User: A binder to this bacterial methylated-DNA--protein-cysteine methyltransferase has to cover a mixed surface of small helix residues, positive charges and loops with exposed backbone. How do its side chains meet those demands?

Target: METTYIQTPLGITQITGDQTGITQISAWPKGTVCQEIPKNLEEAANQLREYFEGKRTNFTFKLNPKGTIFQEKVWKELLNIPFGKTISYLDLAKKLGDPKVIRAAASANGKNPLWIVVPCHRLIGTNGSLTGYAGGLWRKKWLLEHENPTNQQSLF

Starting binder, a 65-residue miniprotein: SLRRRIRRRYRRILRAAYRYIKRRYPDDEFLDMLYEQIMDLIDNDDASNDEVLDAIQDFLFIYAN

Reply: All structures and outcomes here are computed predictions, not measurements. The binder starts with Phe30, Phe61 and Ile62 against the target's helices, Asp28 and Glu29 paired with target Arg103 and Lys111, and Gln37 and Asp58 hydrogen-bonded to loops. Residues numbered above 65 are always the target's. Each candidate is built on the current lead, initially this sequence.

User: Does Q37Y+A55H make it a weaker binder?

Reply: Yes, it is predicted to be much weaker. Gln37 hydrogen-bonds to the target's Tyr133 backbone and touches Leu137. The candidate docks differently, with Tyr37 against Arg103, Ala104 and Ser107, and His55 on Lys111, whereas Ala55 only grazes Ser129. The bulkier rings may not fit the original arrangement.

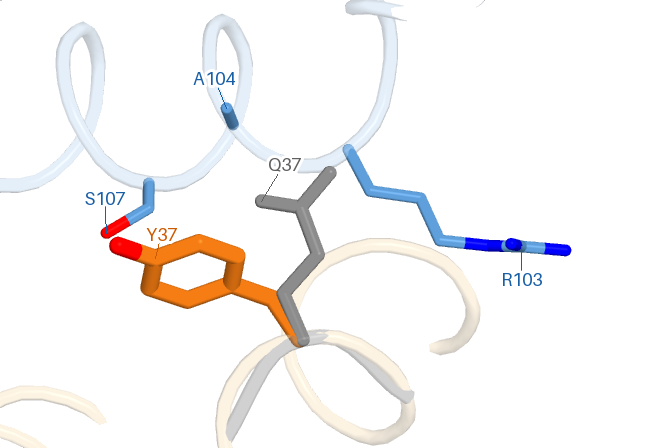
Q37Y near target Arg103, Ala104 and Ser107, with the old binder laid onto the new pose; old side chains are gray, new ones orange and target residues blue. Dashes in these pictures mark polar contacts in a single prediction; the text follows the consensus of the predictions, so the two can differ.

User: Following Y25N+F30I, how does binding compare with the current lead?

Reply: It is predicted to be far worse. In the lead, Tyr25 rests on target Arg103, and Phe30 covers Ala106, Ser107 and Gly110. Both rings go, and no reliable placement emerges. Such small target residues plausibly favor a flat partner.

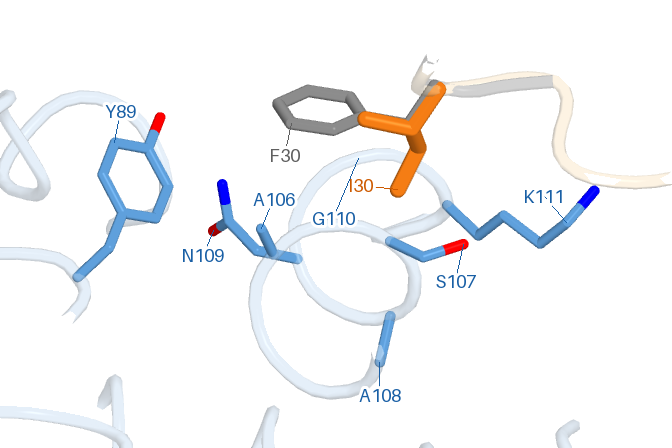
F30I laid onto the earlier pose, near target Ala106, Ser107 and Gly110.

User: Is Y25H+F30L enhancing, neutral or detrimental?

Reply: Strongly detrimental in the prediction. Histidine keeps a ring at binder position 25 and leucine keeps position 30 hydrophobic, yet the docking is again uncertain. Those general properties seem insufficient together.

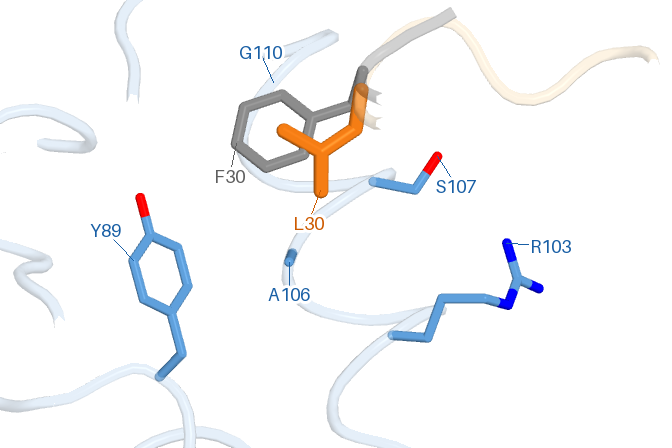
F30L laid onto the earlier pose, near target Arg103, Ala106, Ser107 and Gly110.

User: Does F61L+I62F leave binding unchanged?

Reply: No, predicted binding falls. Phe62 keeps isoleucine's contacts with target Tyr89 and Ile102, but Leu61 trades Leu90 and Ile102 for Thr126. The binder's Asp28 also loses its salt bridge to Arg103, although Tyr25 gains a hydrogen bond there. Moving the bulk along the helix may disturb the fit.

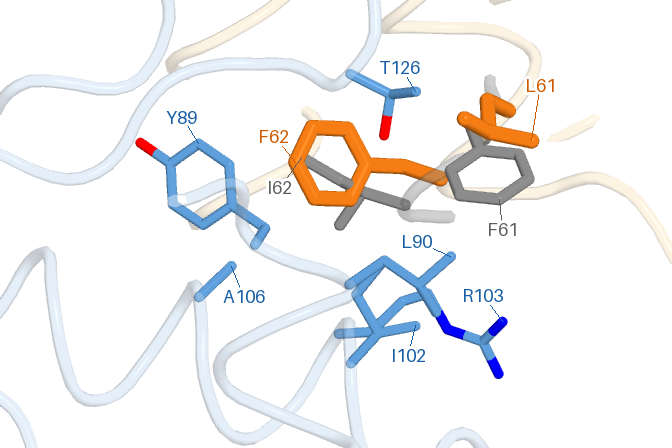
F61L+I62F among target Tyr89, Leu90, Ile102 and Thr126.

User: Would Y25W+F30M weaken binding?

Reply: Yes, greatly, by prediction. Trp25 still lies on target Arg103, while Met30 reaches Ser107 and Gly110 but misses Ala106. A flexible chain may cover this patch less well than phenylalanine, though the tryptophan could also be responsible.

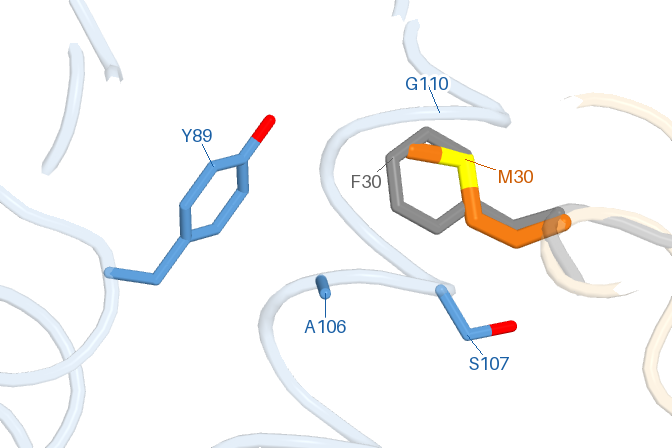
F30M beside target Tyr89, Ala106, Ser107 and Gly110.

User: How does D54E+I62V compare with the current lead?

Reply: Its computed binding is much worse, with no dependable docking. Glutamate lengthens a side chain that touches target Asn127, and valine shortens one against Tyr89 and Ile102. Lost hydrophobic contact is a possible cause.

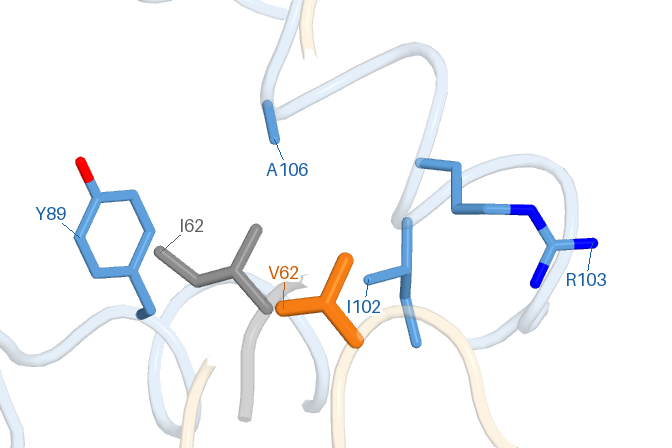
I62V near target Tyr89, Ile102, Arg103 and Ala106.

User: How would you classify E51Q+D54N?

Reply: As enhancing in the prediction, so it becomes the current lead. Glu51 has no stable target contact, whereas Gln51 lies against Phe156. Asn54 keeps aspartate's contact with Asn127. Neutral amides may be easier to bury than carboxylates, but neither substitution can be credited alone.

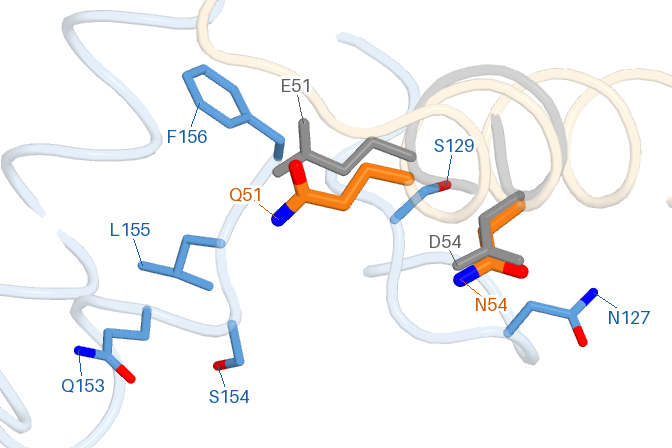
E51Q+D54N near target Asn127, Ser129 and Phe156.

User: Is binding the same after F30D+D46W?

Reply: No, it is expected to drop sharply, and the binder's position becomes uncertain. Asp46 has no lasting target contact to lose. Replacing Phe30 puts a charge where a ring covers Ala106, Ser107 and Gly110, which is probably costly.

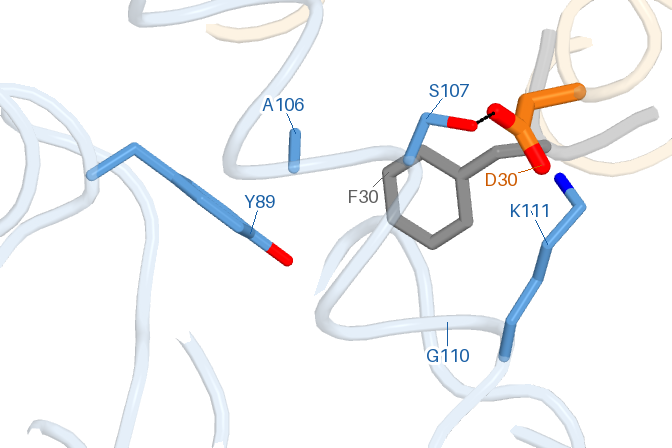
F30D beside target Ala106, Ser107, Gly110 and Lys111.

User: Does M33V+D46F give a weaker binder?

Reply: Yes, far weaker in the prediction, without a trustworthy pose. Met33 stretches across target Gly132, Tyr133 and Ala134, and short, branched valine may not reach. Changing the binder's loop at position 46 could also matter.

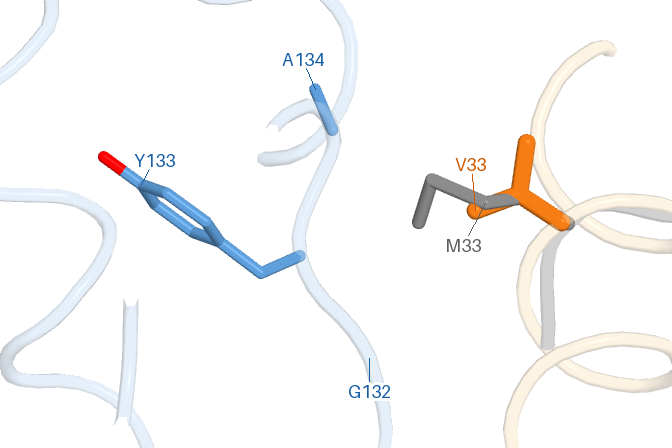
M33V laid onto the earlier pose, near target Gly132, Tyr133 and Ala134.

User: Where does D58I+F61L stand against the current lead?

Reply: Far below it in predicted binding. Asp58 hydrogen-bonds to the backbone of target Thr126, Asn127 and Ser129, and to the Asn127 and Ser129 side chains. Ile58 touches Tyr89, Gly125 and Asn127 but cannot form those bonds, probably the main loss. Leu61 keeps Ile102 and loses Leu90.

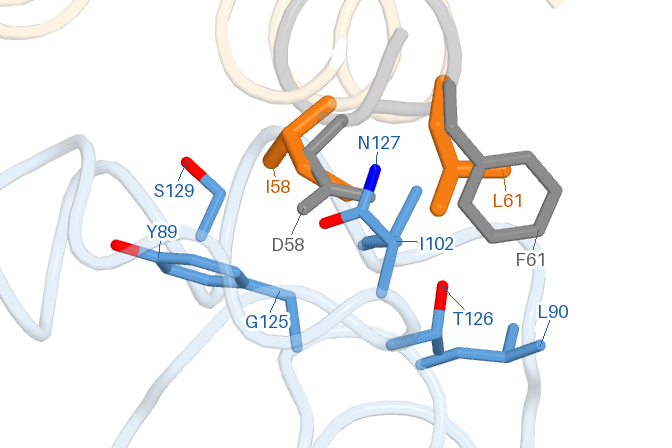
D58I+F61L near target Tyr89, Ile102 and the loop around Asn127.

User: Is L34Y+Y63H enhancing, neutral or detrimental?

Reply: Roughly neutral, as modelled, so the lead stays. Tyr34 keeps leucine's contact with target Gly132, adds Thr131 and hydrogen-bonds to the Ala106 backbone. His63 only brushes Arg103, where tyrosine makes firmer contact, and the binder's Phe30 loses Ala106. Gains and losses may cancel.

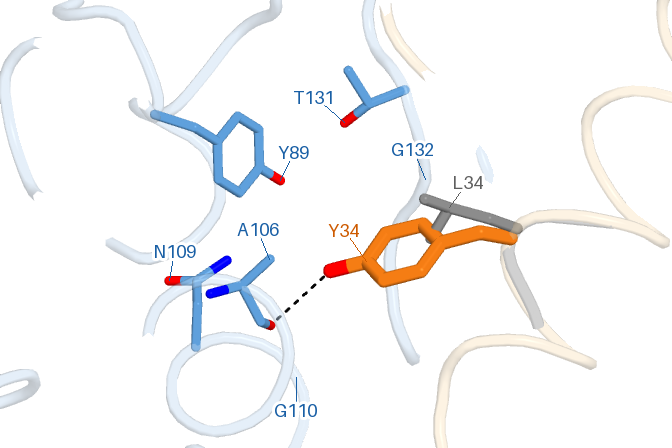
L34Y near target Ala106, Thr131 and Gly132.

User: Does Q37Y+N44W leave binding as it is?

Reply: No, computed binding falls steeply, and no convincing pose appears. Asn44 has no consistent target contact, while tyrosine again removes the amide that bonds to the Tyr133 backbone. That points toward position 37 without isolating it.

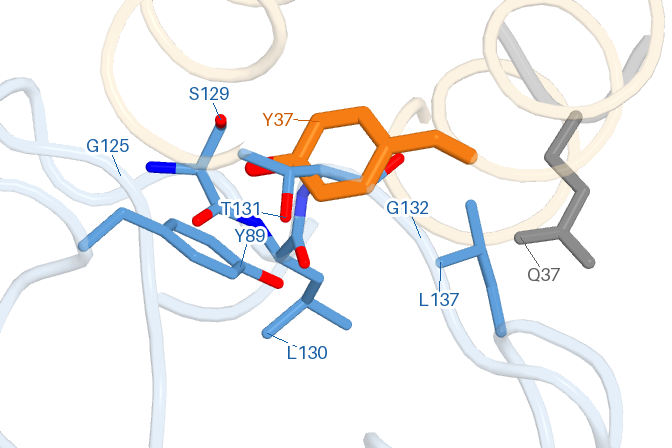
Q37Y laid onto the earlier pose, near target Thr131, Gly132 and Leu137.

User: Is the binder weaker with Y25H+Q37D?

Reply: Yes, much weaker by prediction. His25 stays on target Arg103. Asp37 still touches Leu137, but bonds to the backbone of Gly132 instead of Tyr133. The binder also loses its Asp28 salt bridge and Ile62's contact with Ile102, suggesting that the whole interface shifts.

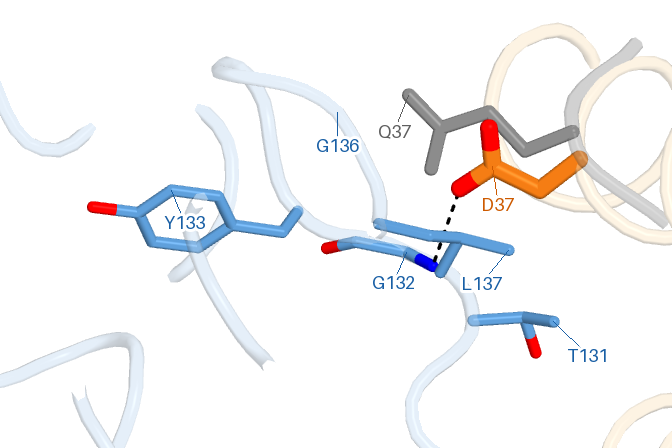
Q37D near target Thr131, Gly132, Tyr133 and Leu137.

User: Following D28E+D58E, how does binding compare?

Reply: It is predicted to be worse than the current lead's. Glu28 preserves the salt bridge to target Arg103 and the hydrogen bond to Ser107. Glu58 bonds to Thr126 but loses Asn127 and Ser129, so this loop seems to need aspartate's length as well as its charge.

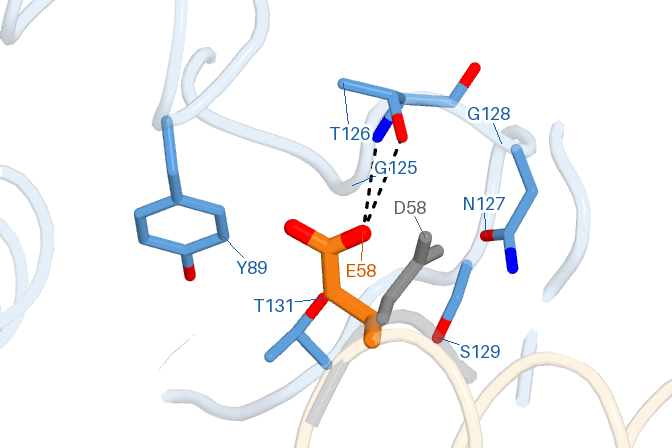
D58E beside target Thr126, Asn127 and Ser129.

User: Which class does I62R+Y63F fall into?

Reply: Strongly detrimental, as computed, with no settled docking. In the current lead, Ile62 nestles among target Tyr89, Ile102, Arg103 and Ala106. Arginine brings positive charge to a largely hydrophobic spot beside another arginine, a likely mismatch. Phe63 also lacks the hydroxyl of the tyrosine resting on Arg103.

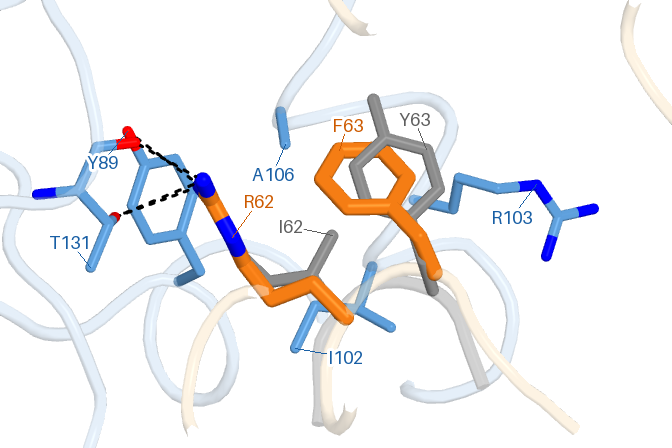
I62R+Y63F near target Tyr89, Ile102, Arg103 and Ala106.

User: Does A47V+F61L leave binding unchanged?

Reply: No, predicted binding rises, making this the current lead. Val47 loses alanine's faint contact with target Phe156. Leu61 only skims Leu90, Ile102 and Thr126, where phenylalanine presses on the first two, and the binder's Leu41 gains contact with Leu137. These contacts do not readily explain the gain. They do show that the Phe61 ring is dispensable, so the earlier F61L candidates may have suffered from their partner substitutions.

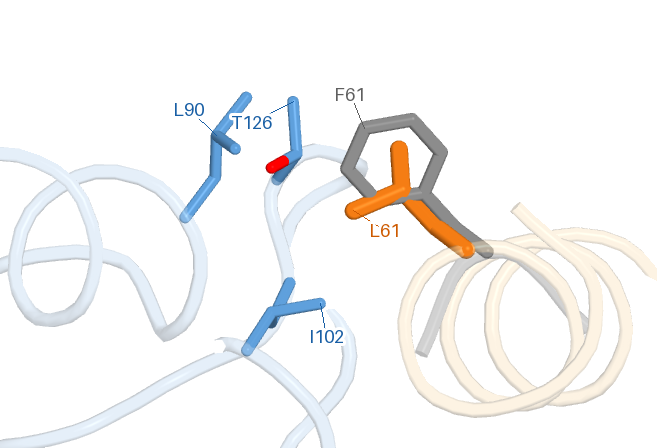
F61L near target Leu90, Ile102 and Thr126.

User: Which design is best overall?

Reply: The one carrying A47V+E51Q+D54N+F61L, predicted to bind far better than the start, with a confidently modelled interface.

Final binder: SLRRRIRRRYRRILRAAYRYIKRRYPDDEFLDMLYEQIMDLIDNDDVSNDQVLNAIQDFLLIYAN

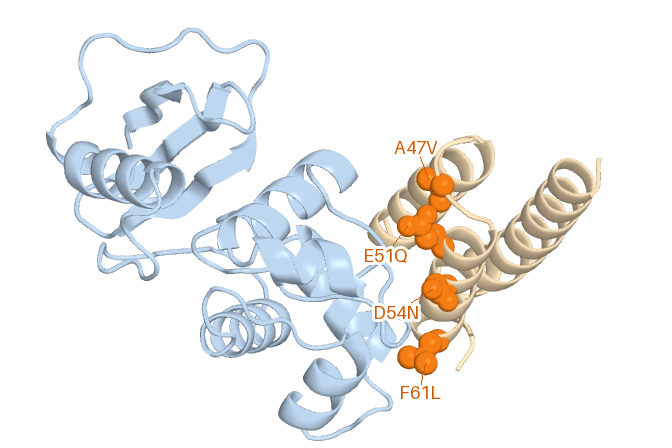
The final complex, with the target pale blue, the binder pale orange and the substituted side chains as orange spheres.

User: What does this target want from a binder?

Reply: The predictions favor short, charged Asp58 in the target's Thr126 to Ser129 loop, and the Gln37 amide at the Tyr133 backbone. They favor flat Phe30 over Ala106, Ser107 and Gly110, long Met33 across Gly132 to Ala134, and hydrophobic Ile62 against Tyr89 and Ile102. The best design also keeps Tyr25 and Tyr63 on Arg103, pairs Asp28 and Glu29 with Arg103 and Lys111, and has neutral amides at 51 and 54. Binder positions 34 and 61 appear more adaptable.

The predictions discourage nonaromatic residues at 30, rings or acids at 37, a longer or nonpolar side chain at 58, and resizing or charging 62. Because every candidate changes a pair of residues, each single-position preference remains an inference.